An arginine sits in a loop of the bacterial large ribosomal subunit protein uL24, offering a binder both a positive charge to pair with and a long side chain to lie against. Other arginines and lysines surround it, and this basic patch is the site addressed by our antibody Fv. All structures and binding outcomes here are computed predictions, and none has been measured in an assay.

The target sequence: MNIKKGDTVVIRRGKDRGSADKPKTGRVLHVFPAKNRLIVEGINLISRHSRPTQTNPKGGIVKKEAPIHRSKVALYCKTCSGPTKISYKIIEDAGGKKSKIRLCRKCGESI

The starting Fv: VH: EVKLVESEGGLVQPGSSMKFSCTASGFTFSSADMAWVRQVPGKGLEWVANIYSKGGPTDYLDSLKSRFIISRDNAKNILYLQMSSLKSEDTATYYCARLDQFDYFEYWGQGTTLTVSS VL: DIVMTQSQKFMSTSVGDRVSVTCKASQNIDGDLAWYQQKPGQSPKALIYSADERFSGVPDRFTGSGSGTDFTLTINNVQSEDLAYFCQQAYDDPLTFGGGTKLEIK

Predicted structure:
Amino acid sequence: MNIKKGDTVVIRRGKDRGSADKPKTGRVLHVFPAKNRLIVEGINLISRHSRPTQTNPKGGIVKKEAPIHRSKVALYCKTCSGPTKISYKIIEDAGGKKSKIRLCRKCGESI
Amino acid sequence: EVKLVESEGGLVQPGSSMKFSCTASGFTFSSADMAWVRQVPGKGLEWVANIYSKGGPTDYLDSLKSRFIISRDNAKNILYLQMSSLKSEDTATYYCARLDQFDYFEYWGQGTTLTVSS
Amino acid sequence: DIVMTQSQKFMSTSVGDRVSVTCKASQNIDGDLAWYQQKPGQSPKALIYSADERFSGVPDRFTGSGSGTDFTLTINNVQSEDLAYFCQQAYDDPLTFGGGTKLEIK
């Protein structure tokens, strides 16, 4: 999966989708690579009943993000202020170890 | 009103070069991603190239990248397509188009026709 | 490359009819699909993006649906003009179009 925890994403499909002029964005809180799902801050909120605890003795109804499928998001490029597709650049450290960095296809900056 | 007007087309011989321009008005050209799309008689629409406003790499249909160059002049609000080593299969109507942020072609020019014939 | 197939090149219809134009992708494209309308002698005009969203100013008689590989443009109350309709995927490069479907008005 090409999306990591901490990335900003644009919601491109579903009930939380913004308009073309006002896209809805959020920060990735968690990634489930095997299921192609992720949790995005403030997105796909569902109501949960919280049992009373010592730290929350009343309990009640709490809003919490539920997972969404990766296909419902696009990576956000801060430089472009919009969604982007990515490409990869192979870099090599001083010890000869190779790694990939993600590049915005629209401006060329790292994500 | 968004307006895209391509330069006049023409009839050229195989092996020739040609350059189309597209004059844009009604929007902030320097902030817009732009494209060329061609319509080949009998084969329909074919994407040619994209050029992004943020200065990333230009992007081309693989079969065309050795012969076609997309460019822009943001000061003049003009999009260009330089075509070299033209072949009969390049015969088409060429459209200047504005891309939205998700690579949909939201506005199209009126089109300009290139005929490459011996 | 993602091949977009519009299996019906021509469809006969009458003014006021409801017609469905189909488009099939060679692989999953989620909902990254647009529909365009082209009148004879004119350039394409954008109708639908994201499979089911209308561009600004597009009448609600045009409805897009589908996801994955199978997509449909439904046209209610067909008008009196011969029109062609093209799908386009925006999922991956190269951006590709279907071959088009021309409505023939009786």
């Amino acid at each position: 999966m090409n999306i990591k925890k901490g990335d900003t994403v644009v919601i491109r499909r579903g009930k939380d989708r913004g308009s073309a002029d006002k896209p809805k964005t959020g920060r990735v809180l968690h990634v489930f690579p095997a299921k192609n799902r992720l949790i995005v801050e403030g997105i796909n909120l569902i109501s949960r009943h919280s049992r009373p605890t010592q730290t929350n003795p009343k309990g009640g109804i709490v809003k919490k993000e539920a997972p969404i499928h990766r296909s419902k998001v696009a990576l956000y490029c801060k430089t472009c202020s919009g969604p982007t597709k990515i490409s990869y650049k192979i870099i090599e450290d001083a010890g000869g170890k190779k790694s990939k960095i993600r590049l915005c296809r629209k401006c060329g900056e790292s994500i | 009103e968004v307006k895209l007007v391509e330069s006049e087309g023409g009839l050229v011989q195989p092996g020739s070069s040609m350059k189309f321009s597209c004059t844009a008005s009604g929007f902030t050209f320097s902030s817009a991603d732009m494209a060329w799309v061609r319509q080949v008689p009998g084969k329909g629409l074919e994407w040619v190239a994209n050029i992004y406003s943020k200065g990333g790499p230009t992007d081309y249909l693989d079969s065309l990248k050795s012969r076609f160059i997309i460019s822009r002049d943001n000061a003049k609000n003009i999009l260009y397509l330089q075509m070299s080593s033209l072949k009969s299969e390049d015969t088409a109507t060429y459209y200047c188009a504005r891309l939205d942020q998700f690579d949909y072609f939201e506005y199209w020019g009126q089109g300009t026709t290139l005929t490459v014939s011996s | 490359d993602i091949v977009m197939t519009q299996s019906q090149k021509f469809m006969s219809t009458s003014v006021g009819d409801r017609v469905s134009v189909t488009c099939k992708a060679s692989q999953n494209i989620d909902g990254d699909l647009a529909w365009y309308q082209q009148k004879p002698g004119q350039s394409p005009k954008a109708l639908i993006y994201s499979a089911d969203e209308r561009f600004s100013g597009v009448p609600d008689r045009f409805t897009g649906s589908g996801s994955g590989t199978d997509f449909t443009l439904t046209i209610n109350n067909v008008q009196s003009e011969d029109l062609a309709y093209f799908c386009q995927q925006a999922y991956d490069d190269p951006l590709t179009f279907g071959g088009g479907t021309k409505l023939e008005i009786k």

Heavy-chain residues carry the prefix H: and light-chain residues L:, while target residues, such as that arginine, R12, have no prefix. Numbering runs sequentially along each chain and follows no antibody scheme. Each trial makes a substitution in the parent sequence, the best design so far, and is judged against it.

## Trial 1: H:F102W

H:F102W, in CDR-H3, is predicted to diminish binding sharply. The original phenylalanine rests against V10, R12 and P83, whereas with tryptophan the Fv cannot be placed reliably on the target. The larger ring may not fit this spot, though there is no trustworthy structure to confirm that.

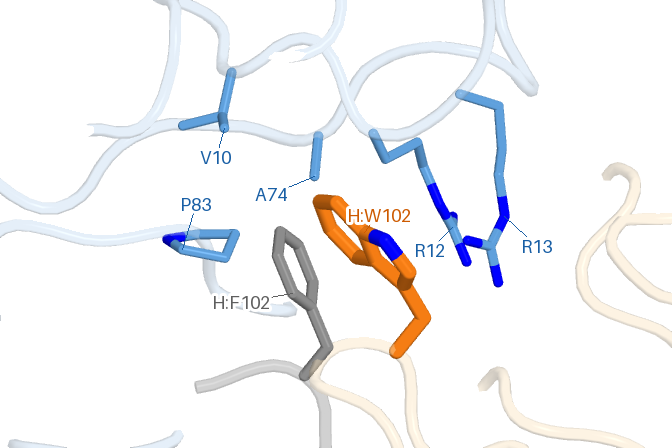
H:F102W near V10, R12, R13, A74 and P83, with the old side chain in gray, the new one in orange and target residues in blue. Dashes in these pictures mark polar contacts in a single prediction; the text goes by what most predictions agree on, which may be fewer bonds.

## Trial 2: L:G31Y

The CDR-L1 substitution L:G31Y is superior by the score. Glycine only grazes R13, but tyrosine lies against it, and an aromatic ring is a natural partner for arginine's flat guanidinium group. Elsewhere, H:D33 gains a salt bridge with K106 and L:S50 a hydrogen bond to R13, so the benefit may extend beyond the ring itself. L:Y31 joins the parent sequence.

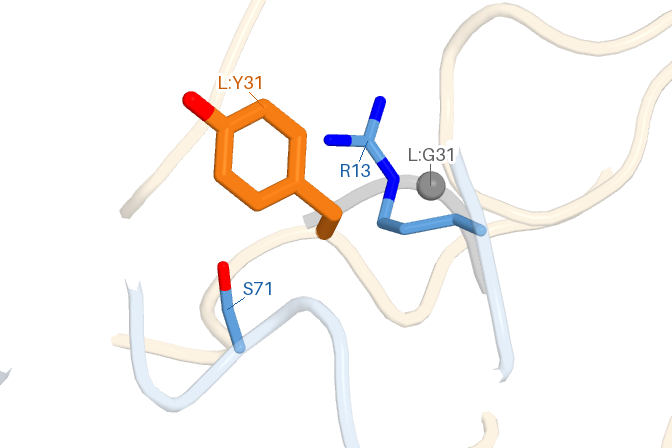
L:G31Y with target residues R13 and S71.

## Trial 3: L:E53R

Reversing a charge in CDR-L2 with L:E53R gives a design that is far inferior by the score. In the parent sequence, the glutamate accepts a hydrogen bond from the backbone of G14. The arginine variant has no dependable binding geometry. Losing that bond while adding positive charge near a basic surface may be more than this particular parent can absorb.

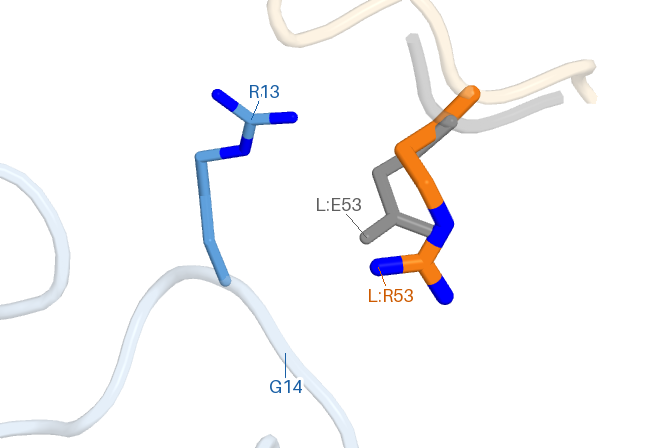
L:E53R beside R13 and G14 of the target.

## Trial 4: L:D32L

With L:D32L in CDR-L1, predicted binding is greatly diminished. The aspartate forms a salt bridge with R12, and once leucine replaces it, the placement of the whole Fv becomes uncertain. Leucine has a similar branched shape but no charge, which suggests that pairing with R12 is what matters here.

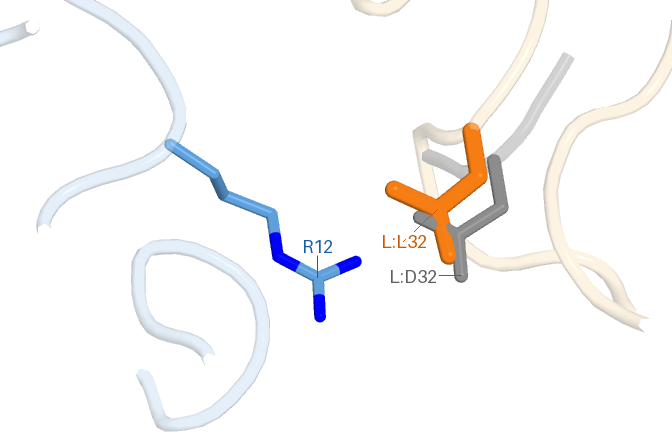
L:D32L and the target's R12.

## Trial 5: H:F102Q

H:F102Q is inferior by a wide margin in the score. Phenylalanine's packing against R12 and P83 gives way to a hydrogen bond from glutamine to R12, and L:S50 loses a hydrogen bond to R13. A polar contact seems a poor trade for the ring. Together with the tryptophan result, this points to a need for a nonpolar side chain of about phenylalanine's size.

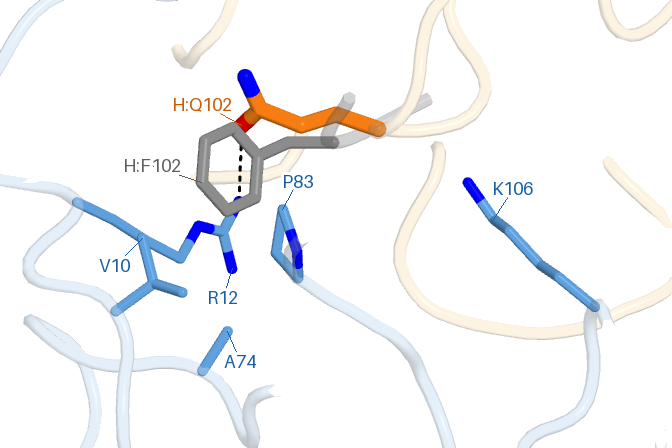
H:F102Q among target residues V10, R12, A74, P83 and K106.

## Trial 6: L:Y49E

A framework substitution, L:Y49E, is predicted to diminish binding. Tyrosine both leans on R17 and hydrogen-bonds to it, while glutamate forms a salt bridge instead. The salt bridge from L:D30 to R70 disappears, as does a hydrogen bond from L:S50 to R13. Even on a basic target, a new charge pair apparently need not repay the packing and polar contacts it displaces.

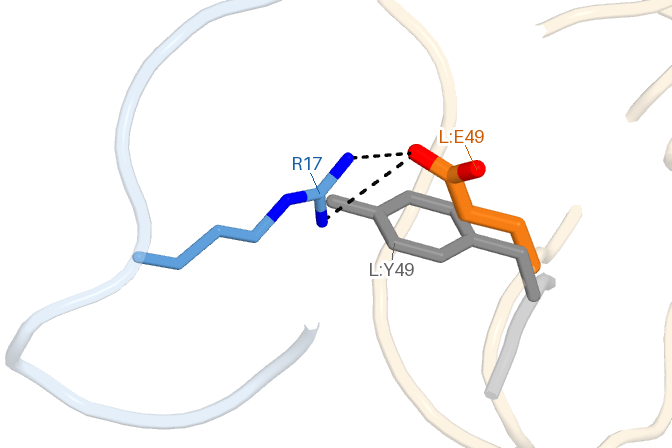
L:Y49E next to the target's R17.

## Trial 7: H:Y52L

In CDR-H2, H:Y52L comes out inferior by the score. Leucine still touches K106, as tyrosine does, but the Fv shifts on the target. H:D33 loses its salt bridge with K106, and L:D30 comes away from S71. The aromatic ring may help set the binding orientation in a way that leucine's hydrophobic contact does not.

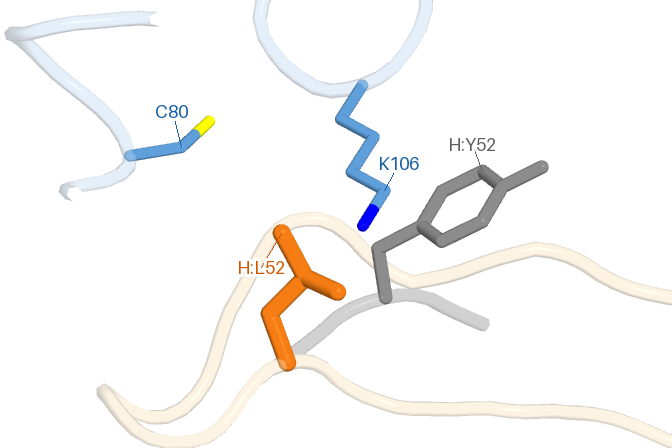
H:Y52L with target residues C80 and K106.

## Trial 8: L:Y31P

L:Y31P diminishes predicted binding. Where tyrosine lies against R13, proline touches R12, R13 and S71. Its neighbor L:D30 switches its salt bridge from R70 to R13 and leaves S71, while L:S50 loses a hydrogen bond to R13. Proline's constrained backbone may rearrange CDR-L1 at a cost that touching more residues does not cover.

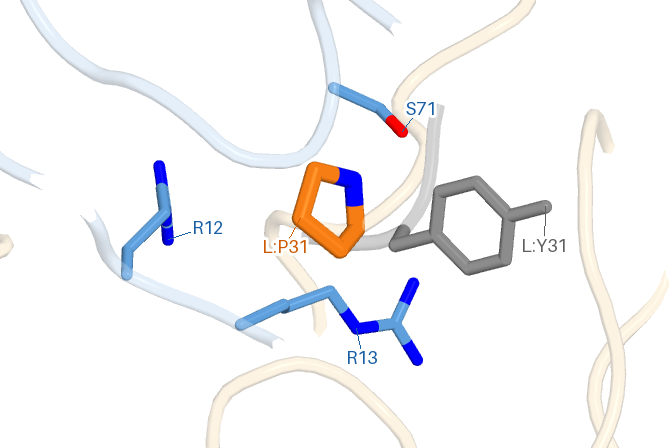
L:Y31P alongside R12, R13 and S71 of the target.

## Trial 9: L:D52E

Lengthening an acidic side chain in CDR-L2 with L:D52E is inferior by the score. Aspartate and glutamate each form a salt bridge with R13, so the contacts do not explain the difference. One possibility is that the longer, more flexible glutamate costs more to hold in place.

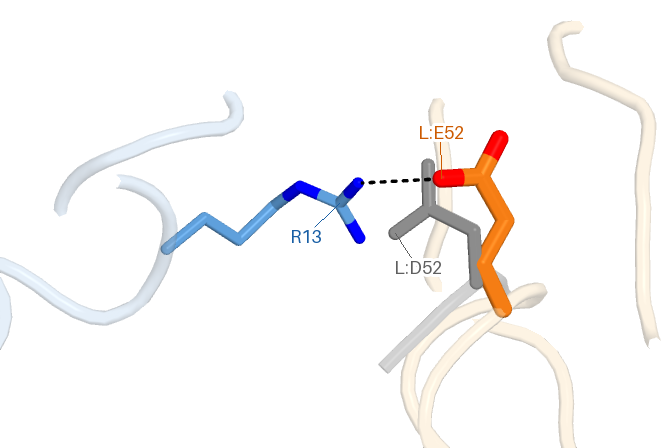
L:D52E and the target's R13.

## Trial 10: H:Y52V

H:Y52V is predicted to diminish binding. Tyrosine's contact with K106 is gone, and valine finds no stable partner on the target. H:F102 picks up a contact with V10, but L:D30 loses hold of both R70 and S71. Valine is probably too short to reach the lysine.

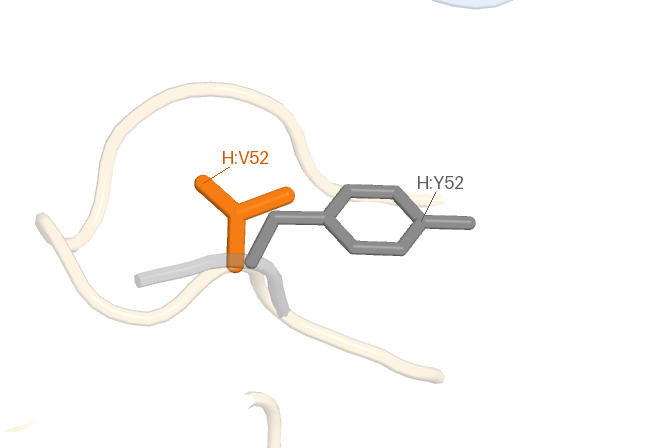
H:Y52V, with the old binder laid onto the new pose and no target residue close enough to draw.

## Trial 11: H:Y52S

Putting a small polar residue at the same position, H:Y52S, is also inferior by the score. Serine makes no lasting contact with the target, the salt bridge between H:D33 and K106 breaks, and L:D30 again leaves S71. Leucine, valine and serine all lose that light-chain contact, which supports the idea that tyrosine on K106 steadies the Fv as a whole.

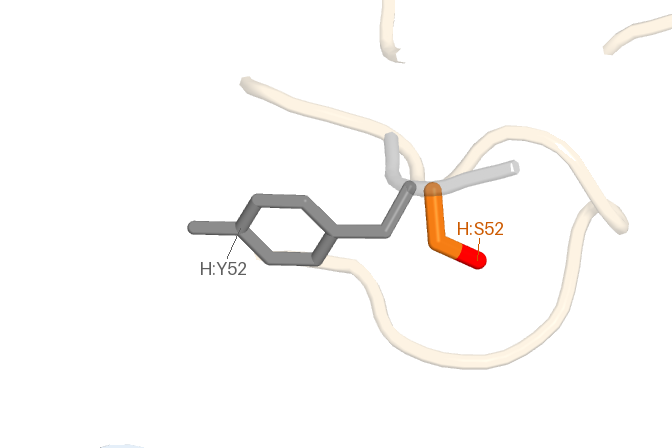
H:Y52S, with the old binder overlaid on the new pose and no target residue within drawing distance.

## Trial 12: L:S50T

The CDR-L2 substitution L:S50T is expected to diminish binding. Serine hydrogen-bonds to R13 through its backbone and its side chain, whereas threonine keeps only the backbone interaction. Threonine has a hydroxyl too, but its extra methyl group may turn that hydroxyl away from the arginine.

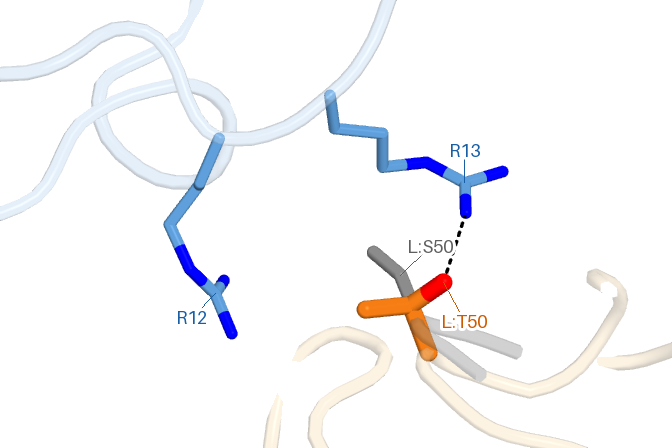
L:S50T near target residues R12 and R13.

## Trial 13: L:S50D

L:S50D is predicted to boost binding. Aspartate preserves the backbone hydrogen bond to R13 and replaces serine's side-chain bond with a salt bridge to R12. Threonine gives up the same bond with nothing in return, so the new charge pair is the likely source of the gain. The parent sequence now carries L:G31Y/L:S50D.

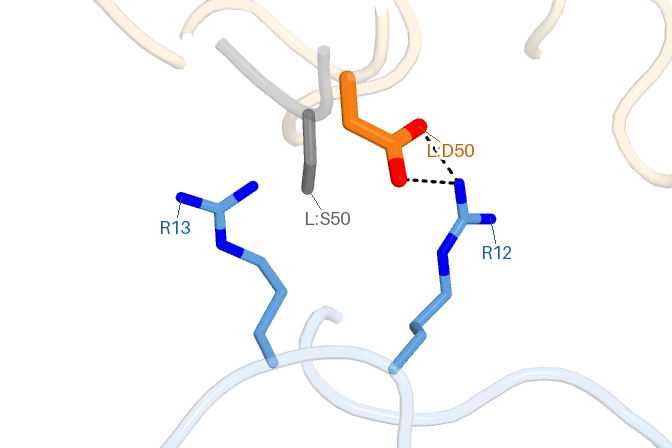
L:S50D near target residues R12 and R13.

## Trial 14: H:K54I

By the score, H:K54I in CDR-H2 is inferior. Isoleucine sits against C80 and C107 just as lysine does, so the direct contacts offer no explanation. Nearby, H:P57 gains contact with C107 while the backbone-to-backbone hydrogen bond between H:G56 and K106 is lost. The beta-branched side chain may nudge the loop into a less favorable shape.

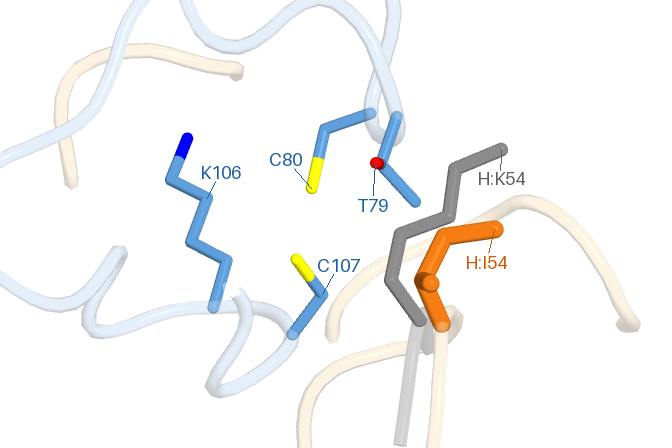
H:K54I with T79, C80, K106 and C107 of the target.

## Trial 15: H:P57L

H:P57L, further along the same loop, boosts predicted binding. Proline only brushes R105 and G108, while leucine settles against K106 and C107. The backbone hydrogen bond from H:G56 to K106 is lost here too, but the added nonpolar packing seems to outweigh it. A lysine has a long hydrocarbon stem, so it can suit a hydrophobic partner despite its charge. H:L57 is carried into the parent sequence.

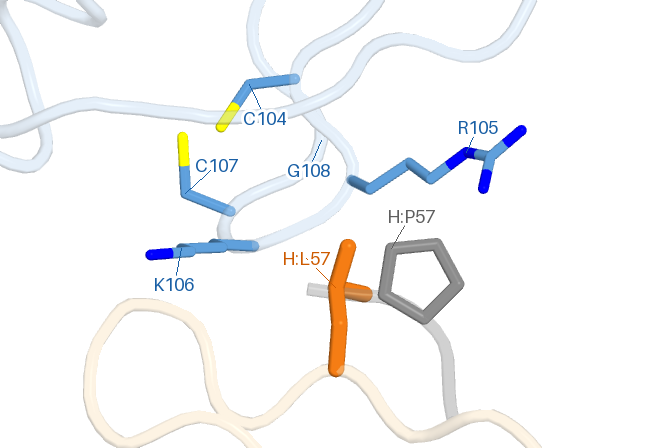
H:P57L beside the target stretch from C104 to G108.

## Trial 16: L:E53R

Made in the current parent sequence, L:E53R leaves predicted binding about unchanged. Here the glutamate forms a salt bridge with R17. Arginine rests against R17 instead, bringing like charges close together, and H:D33 loses its salt bridge with K106. The substitution is not kept.

The same change is very costly in trial 3, where the parent lacks L:S50D/H:P57L. Those substitutions may anchor the Fv well enough to tolerate it, although neither is tested separately for that effect. An outcome can depend on the background as much as on the substitution.

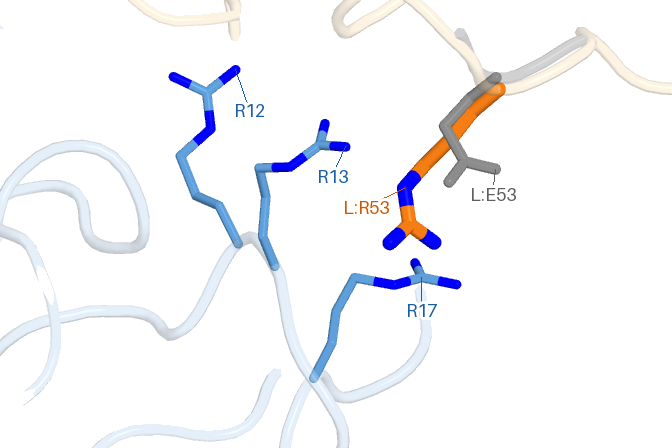
L:E53R with target arginines R12, R13 and R17.

## Trial 17: H:Q101L

The CDR-H3 substitution H:Q101L is inferior by the score. Like glutamine, leucine lies against P83 and hydrogen-bonds to K106 through its backbone, so the local contacts do not account for the result. L:D30 does lose its salt bridge with R70, which may reflect a subtle change in how the Fv sits.

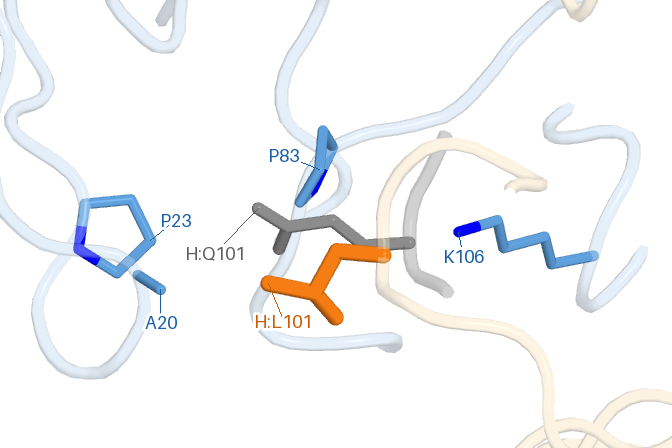
H:Q101L among target residues A20, P23, P83 and K106.

## Trial 18: L:D93V

L:D93V, in CDR-L3, is roughly level with the parent sequence by the score. Aspartate's salt bridge with R105 becomes a packing contact from valine, and H:D59 also comes to rest on that arginine. Meanwhile K85 changes partners: its salt bridge moves from H:D103 to L:D32, and its hydrogen bond from the backbone of L:A90 to that of L:Y91. The gains and losses appear to cancel, and the parent sequence keeps L:D93.

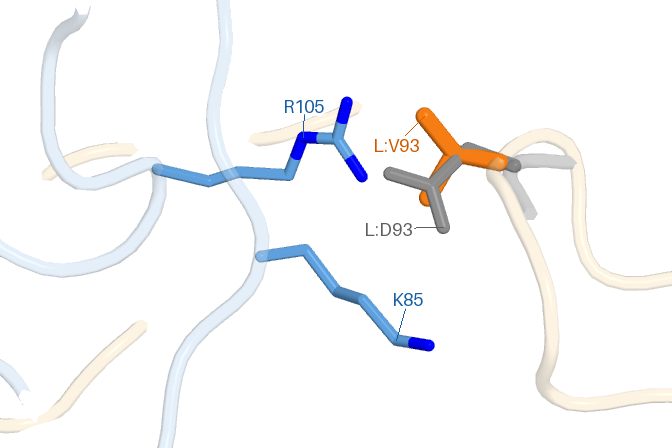
L:D93V with target residues K85 and R105.

## The resulting design

The best design overall is L:G31Y/L:S50D/H:P57L. It is far superior to the starting Fv by the score, and its interface is predicted with confidence.

Its sequence: VH: EVKLVESEGGLVQPGSSMKFSCTASGFTFSSADMAWVRQVPGKGLEWVANIYSKGGLTDYLDSLKSRFIISRDNAKNILYLQMSSLKSEDTATYYCARLDQFDYFEYWGQGTTLTVSS VL: DIVMTQSQKFMSTSVGDRVSVTCKASQNIDYDLAWYQQKPGQSPKALIYDADERFSGVPDRFTGSGSGTDFTLTINNVQSEDLAYFCQQAYDDPLTFGGGTKLEIK

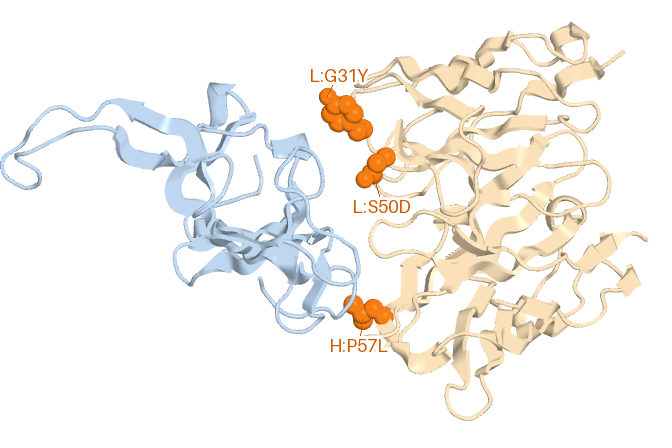
The whole final complex, with the target in pale blue, the binder in pale orange and the side chains changed by L:G31Y/L:S50D/H:P57L as orange spheres.

## What uL24 wants from a binder

The predictions favor meeting this site's basic residues with both an acid for the charge and a ring or hydrophobic side chain for packing. R12 pairs with L:D32 and L:D50 while H:F102 lies against it and P83. R13 has L:D52 as its acid and L:Y31 as its ring. K106 pairs with H:D33 and is flanked by H:Y52 and H:L57. Further salt bridges, from L:D30 to R70, H:D103 to K85 and L:D92 to R105, extend the modelled interface, though these acids and H:D33 are not tested directly.

The firmest predicted preferences are for phenylalanine at H:102, where both a larger ring and a polar side chain are very costly, and for aspartate over leucine at L:32. Tyrosine is favored at H:52 and L:31, aspartate at L:50 and L:52, and leucine at H:57. There is more latitude at L:93, where valine does about as well as aspartate. Glutamate is the safer choice at L:53, since arginine is tolerated there in only one of the backgrounds tried.

The predictions argue against replacing the interface aromatics with smaller side chains, even when the swap creates a salt bridge, as it does at L:49. They also disfavor hydrophobic substitutions that merely reproduce existing contacts, as at H:54 and H:101. What they reward is filling out positions that scarcely reach the target, and placing a short acid where it can meet an arginine without giving up a ring.